# Designing a minibinder against a YlxR family protein

This site on a YlxR family protein mixes nonpolar side chains with acidic and basic ones and with exposed backbone. A binder has to cover the greasy parts while leaving the polar groups either a partner or access to water. The starting design is a helical minibinder of 86 residues. None of these binders has been made or assayed; all structures and binding effects are predictions.

Target sequence: MVERERIRHATSSAVAHRGLRTCVGCRSRADRSELLRVAAVAGDDGWSVVLNVRGCLPGRGAWLHPDLQCLDKAVKRRALSRAFPVTHSREIDVRPLRDSICEITARLMN

Starting binder: MSPQFQMLRALFYRFERQARRMSPEERRRAKREYVEKKRRVAEREAARGGPSAGEMRALAEALERSGSIEEMFAGMRRVFEELERQ

Predicted structure:
Amino acid sequence: MVERERIRHATSSAVAHRGLRTCVGCRSRADRSELLRVAAVAGDDGWSVVLNVRGCLPGRGAWLHPDLQCLDKAVKRRALSRAFPVTHSREIDVRPLRDSICEITARLMN
Amino acid sequence: MSPQFQMLRALFYRFERQARRMSPEERRRAKREYVEKKRRVAEREAARGGPSAGEMRALAEALERSGSIEEMFAGMRRVFEELERQ
Repeated sequence: MVERERIRHATSSAVAHRGLRTCVGCRSRADRSELLRVAAVAGDDGWSVVLNVRGCLPGRGAWLHPDLQCLDKAVKRRALSRAFPVTHSREIDVRPLRDSICEITARLMN
Repeated sequence: MSPQFQMLRALFYRFERQARRMSPEERRRAKREYVEKKRRVAEREAARGGPSAGEMRALAEALERSGSIEEMFAGMRRVFEELERQ
């Protein structure tokens, strides 16, 4: 816990960081308006990750930059399993989220 | 707010942050490219119909009215904030 603890100690007394969230992929802090909120949903064969629209899904969300690079980093680091303790370290299917990001990116960027 | 619009909002705020580091000439070029591409996308998605059609129509209107990049940011932010209240 040595990395950035010195900075967190310096800013922990500052409640002015109300909008900042940490991207679970790249671990950079950004305003939540720049991030996607994602959530785990239970299915018959386990858990999947989806875009959490308006917080209508149960449980805590996680925050992710709107790109595949951060999703890939989160998968590699197993950050999504840690972000959703209700999964009890079960494998989480990221295909729904990956497909959503790909489809929407193609529609919005091209 | 639809998933499509949620992503557009996140990308917009990222662009707004990046623009603060641009020179005036870079901002003019970036604004022109952004408006041209996003107006076209918003009009296409509005014409496609579906649950996001109203949101995309509002976005296209805001992009059409924008003048400076600062005016565009204000207009776009207003659209996003209004739709979040719905």

Each round mutates the incumbent, the best design so far. Residues belong to the binder unless marked as the target's.

## Round 1: R17K+Q86K

R17, on helix 1, lies against target E34 and forms a salt bridge with it. The backbone of the terminal Q86 hydrogen-bonds to target R54. Introducing R17K+Q86K leaves predicted affinity about the same, and the starting design stays.

K17 keeps the salt bridge, suggesting that either positive side chain can serve. K86 rests against target R54 despite their like charges.

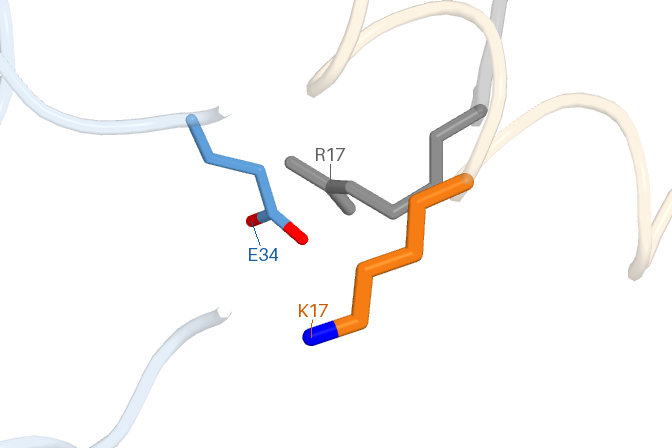
R17K beside target E34, with the old side chain gray, the new one orange and target residues blue. Each close-up shows one of several predicted models, with close polar atoms joined by dashes; the discussion ignores those that don't recur across predictions.

## Round 2: V41A+Q86E

V41, on helix 2, touches target L108, while Q86 has its backbone bond to target R54. When V41A+Q86E enters the incumbent, modelled binding holds steady, and the pair is not kept.

A41 still reaches target L108 and M56 joins it, perhaps compensating for the smaller side chain. E86 makes no lasting contact, so the terminal bond looks dispensable.

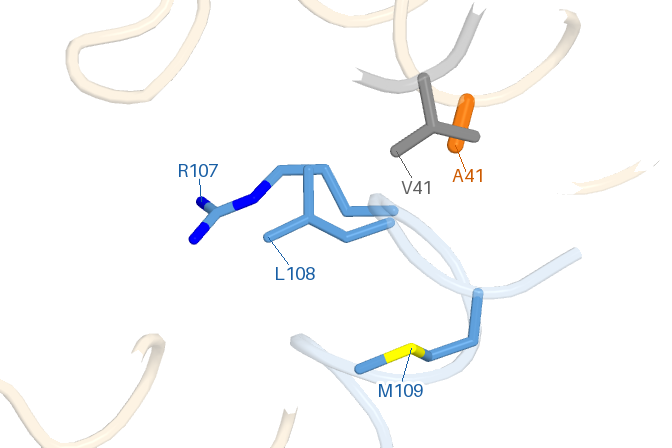
V41A with target R107, L108 and M109.

## Round 3: Q6A+A10E

On helix 1, Q6 hydrogen-bonds to the backbone of target R37, and A10 sits against target E34 and P66. The predicted consequence is greatly weakened binding.

The variant cannot be placed reliably on the target. A larger, negative residue beside target E34 is a plausible cause, though Q6A may contribute.

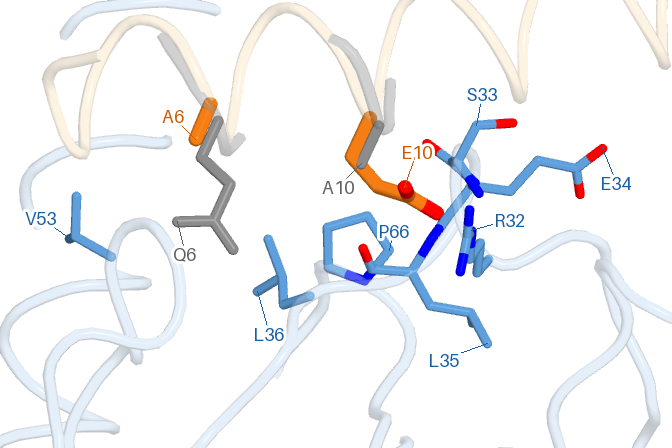
Q6A+A10E overlaid on the incumbent's pose, with target R32 through L36, V53 and P66.

## Round 4: Q6E

Q6, the partner of target R37's backbone, now changes alone. Q6E yields a binder expected to grip more firmly, and it becomes the incumbent.

E6 trades that bond for contact with target V53, while R9 gains hydrogen bonds to the backbone of target S33 and L35. The benefit may therefore be indirect.

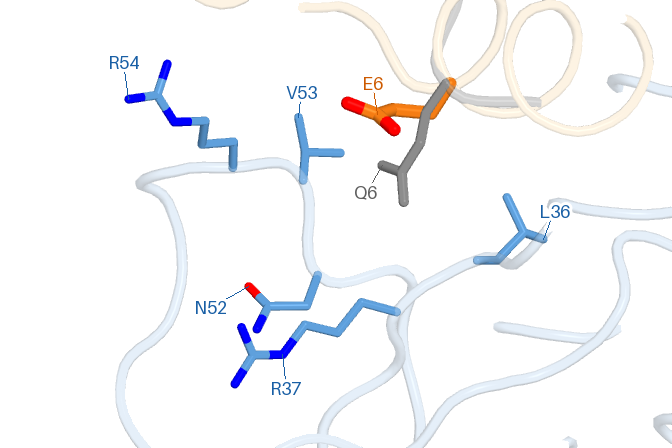
Q6E with target L36, R37 and V53.

## Round 5: R44A

R44, on helix 2, hydrogen-bonds to the backbone of target R107 and N110 and leans on the latter. Introducing R44A sharply lowers predicted affinity.

A44 has no stable contact, P3 leaves target V53, and R9 loses its bond to target L35. Arginine probably anchors the end of the target's last helix, where backbone carbonyls can accept hydrogen bonds.

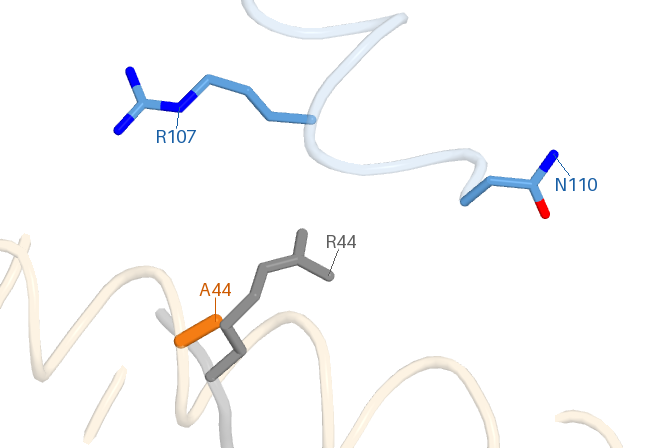
R44A with target R107 and N110.

## Round 6: R17E+R85A

R17 pairs with target E34, whereas R85, on helix 4, has no regular target partner. With both mutations in the incumbent, computed binding declines steeply.

E17 puts a negative charge against target E34. Repulsion in place of a salt bridge is the likely cause, although R85A is not tried separately.

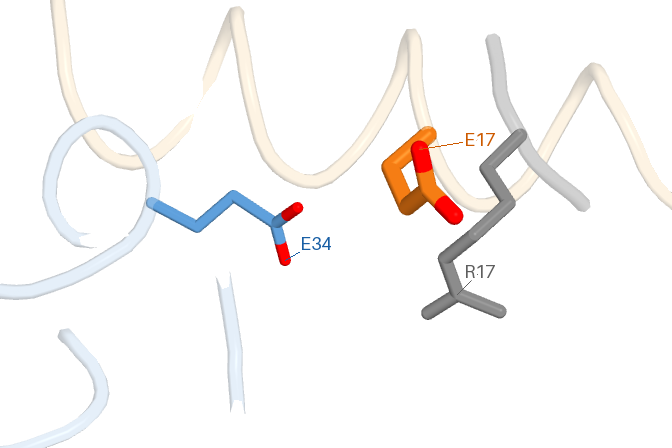
R17E beside target E34.

## Round 7: A10V

In this incumbent, A10 nestles against target E34, L35 and P66. The modelled consequence of A10V is weakened binding.

V10 also reaches target L36, but E6, R9 and Y13 lose contacts with target V53, L35 and E34, respectively. The branched side chain seems to wedge its neighbours away.

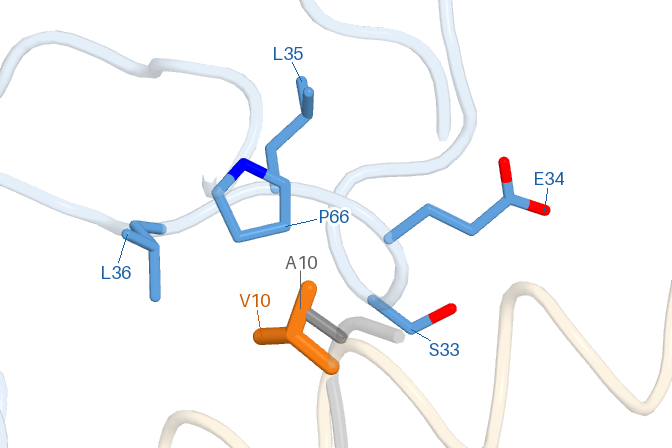
A10V with target S33 through L36 and P66.

## Round 8: Y13Q

Y13, on helix 1, covers target S33 and E34. Y13Q yields a binder predicted to hold on far less firmly.

Q13 touches the same pair, R9 loses its bond to target L35, and some packing appears elsewhere. These shifts hardly explain so large a drop; the flat ring may cover this surface better than a flexible amide.

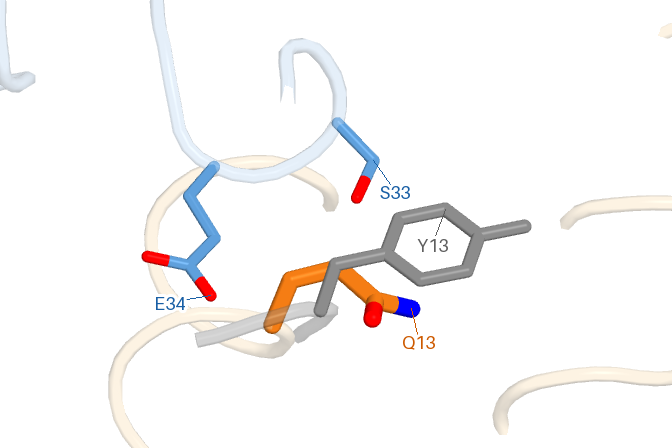
Y13Q with target S33 and E34.

## Round 9: M7F+E45L

M7, on helix 1, fits among target L36, P66 and I104. E45, on helix 2, forms a salt bridge with target R107. Introducing M7F+E45L decreases computed affinity.

F7 adds target I101 and L108, but L45 gives up the salt bridge and only grazes target L108. Q4 loses its packing and R9 its backbone bonds. Either the rigid ring or the missing charge could be responsible.

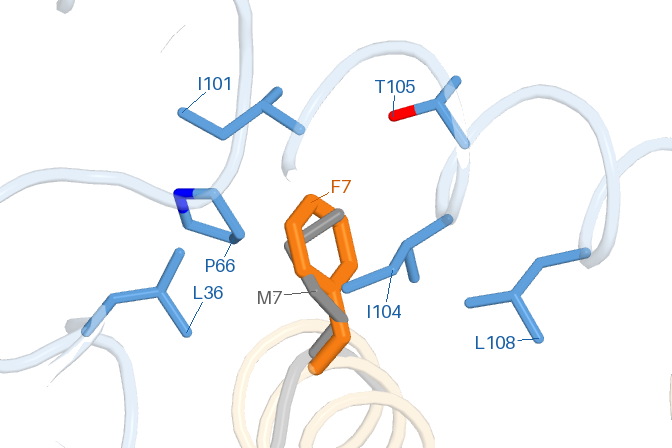
M7F with target L36, P66, I101, I104 and L108.

## Round 10: Q4V+L83F

Q4, early in helix 1, touches target I104. L83, on helix 4, has no consistent target contact. When Q4V+L83F is introduced, predicted binding improves greatly, and both mutations join Q6E in the incumbent.

V4 meets target I104, R107 and L108, and M7 extends to target I101 and L108. Fuller nonpolar burial is a likely reason, though F83, still without a target partner, might help through the fold.

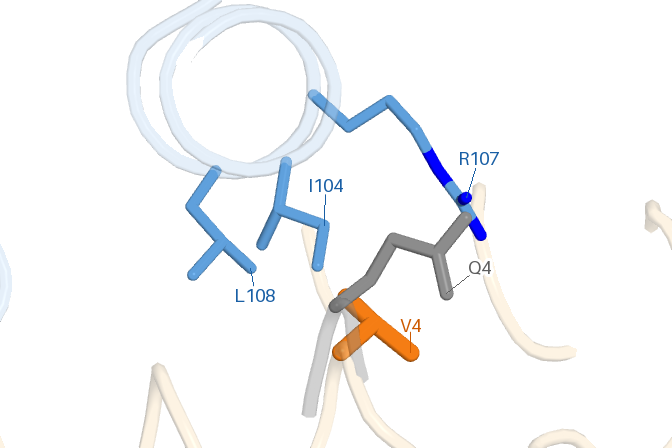
Q4V with target I104, R107 and L108.

## Round 11: R17P+K38R

R17 bridges to target E34, and K38, on helix 2, hydrogen-bonds to the backbone of target L108. The expected consequence is much weaker binding.

R38 preserves its bond, while P17 loses hold of the target. Proline is the likelier culprit, since it removes the charge and tends to disrupt helices.

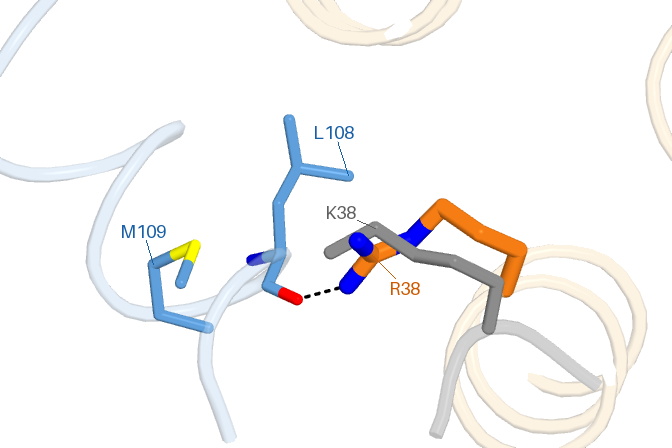
K38R with target L108 and M109.

## Round 12: R17D+R48K

R17 faces the opposite charge of target E34, while R48, on helix 2, lies near the like charge of target R107. R17D+R48K yields a far looser modelled grip.

K48 remains near that positive charge, and D17 brings an acid against target E34. The parallel with round 6 points to repulsion at position 17.

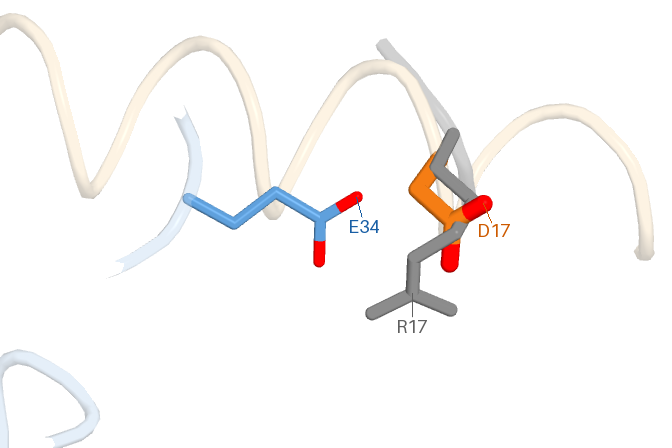
R17D beside target E34.

## Round 13: A10L

The methyl group of A10 rests on target E34 and P66. Introducing A10L greatly reduces predicted affinity.

L10 lies against target S33, L35 and L36 instead, and R9, L11 and Y13 each lose a contact. As with valine, the space appears too tight for added bulk.

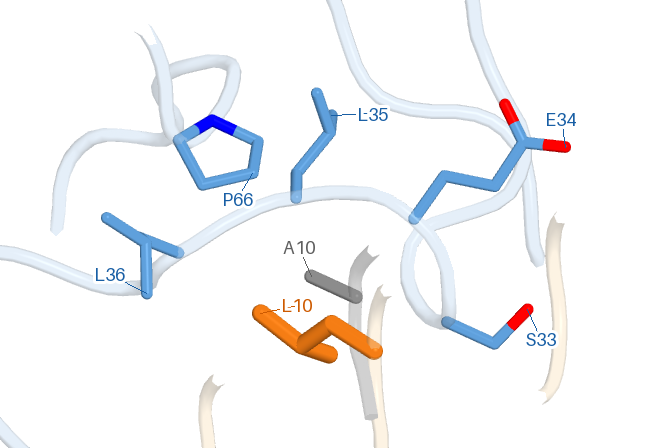
A10L with target S33 through L36 and P66.

## Round 14: E6F+R14K

E6 now only brushes target L36 and V53. R14, on helix 1, lies over target P66 and forms a salt bridge with target D67. When both mutations are made, computed binding declines.

F6 settles onto target L36 and V53, but K14 loses both partners and merely skims target E34. Lysine's shorter reach may cost more than the ring adds, though the two effects are not separated.

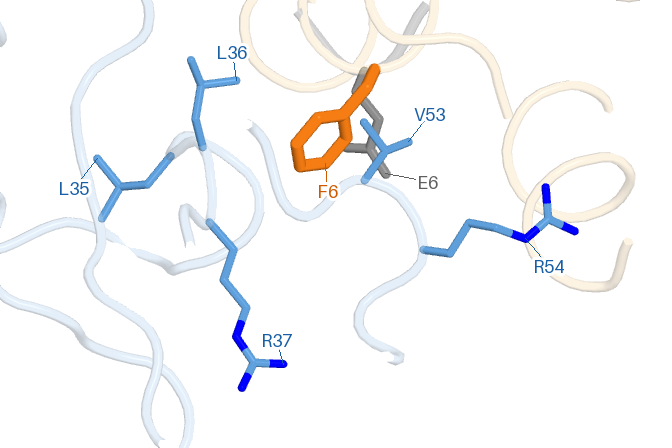
E6F with target L36, R37 and V53.

## Round 15: V4A+R9A

V4 contacts target I104, R107 and L108, and R9, on helix 1, leans on target S33. The predicted consequence of shortening both is weakened binding.

The alanines scarcely reach those residues, M7 loses target I101, and Y13 loses target E34. Reduced packing at either position could explain the decline.

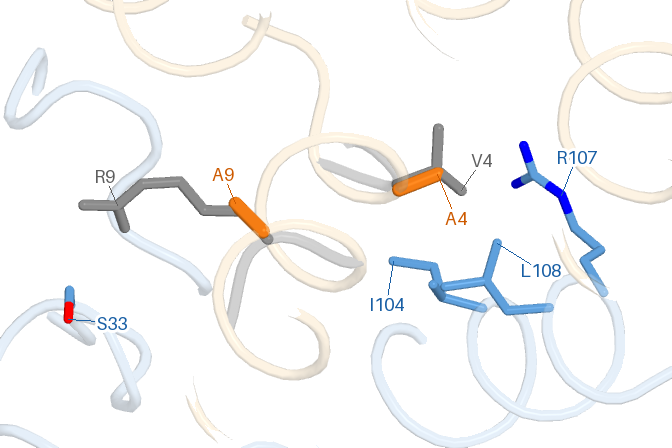
V4A+R9A with target S33, I104, R107 and L108.

## Round 16: R9K+K38R

R9 touches target S33, and K38 bonds to the backbone of target L108. R9K+K38R yields a binder expected to grip about as firmly, so the incumbent stays.

Both contacts become marginal, and V4 and M7 lose some packing. The contacts do not explain why this costs so little, although both positive charges survive.

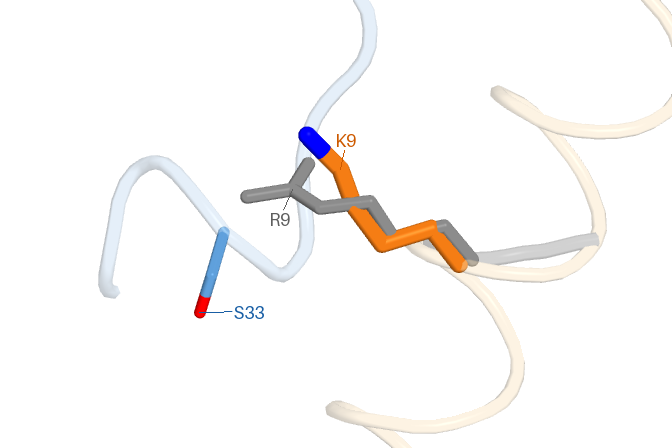
R9K beside target S33.

## Round 17: V4M+E43R

V4 sits against target I104, R107 and L108, while E43, on helix 2, has no persistent target contact. Introducing V4M+E43R increases predicted affinity, and this variant becomes the incumbent.

M4 keeps the same partners, R43 gains none, and M7 loses target L108, so the contacts offer no clear reason. Flexible methionine may fit better, or R43 may act through overall charge or the fold.

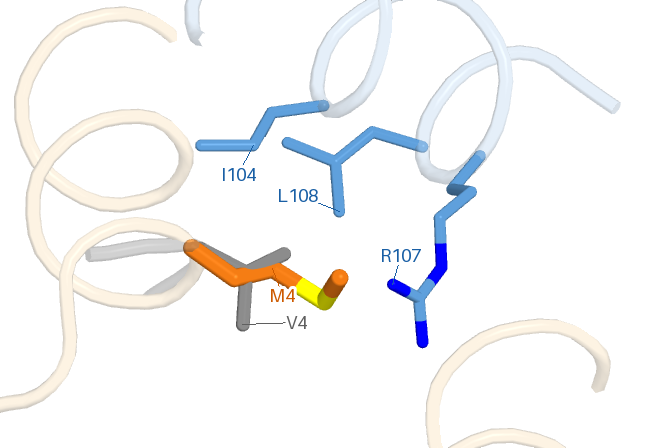
V4M with target I104, R107 and L108.

## Round 18: R9N+A10V

Here R9 hydrogen-bonds to the backbone of target S33 and L35, and A10 touches target E34 and P66. When R9N+A10V is introduced, modelled binding falls sharply.

N9 loses both bonds, and V10 spreads onto target L35 and L36. Valine alone is unfavourable in round 7, and the short asparagine probably adds to the cost.

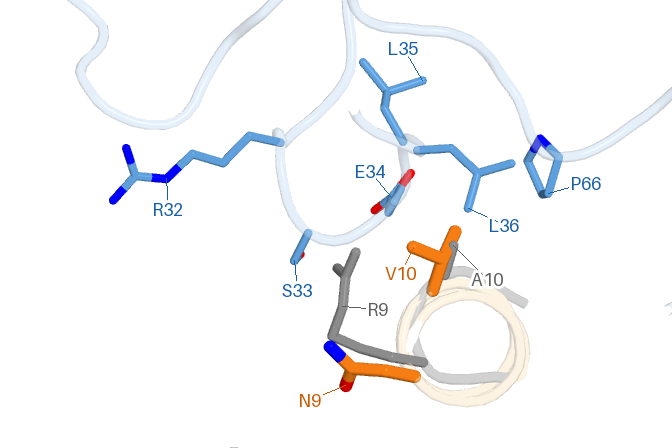
R9N+A10V with target R32 through L36 and P66.

## The resulting design

The best design is the incumbent from round 17, which carries Q4M+Q6E+E43R+L83F relative to the start. It is predicted to bind far better than the starting design, with a confidently modelled interface.

Final binder: MSPMFEMLRALFYRFERQARRMSPEERRRAKREYVEKKRRVARREAARGGPSAGEMRALAEALERSGSIEEMFAGMRRVFEEFERQ

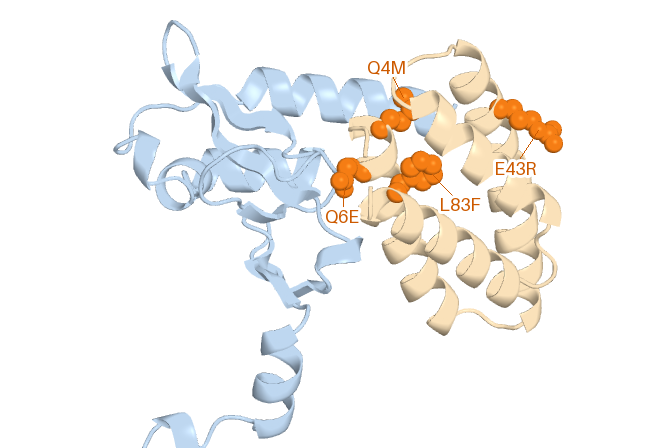
The final complex, with the target pale blue, the binder pale orange and side chains that differ from the start as orange spheres.

## What this target wants from a binder

The predictions favour nonpolar side chains on the hydrophobic surface around target I104 and L108. M4, M7, L8 and V41 cover this area, with P3 on target V53 and L11 on target P66. Valine and methionine at position 4 both accompany gains, though each arrives with a second mutation.

Along helix 1, they favour glutamate over glutamine at position 6, a long basic residue at 9, a small alanine at 10 and tyrosine over glutamine at 13. Target D67 and E34 appear to want positive partners: arginine at 14, and arginine or lysine at 17. On helix 2, the models favour R44 as a hydrogen-bond donor to the target's backbone, alongside a basic residue at 38 and E45 opposite target R107.

The predictions argue against bulk at position 10, an acid or proline at 17, and truncating R44. Extra contacts from one larger side chain are no guarantee of a gain, especially when its neighbours lose theirs.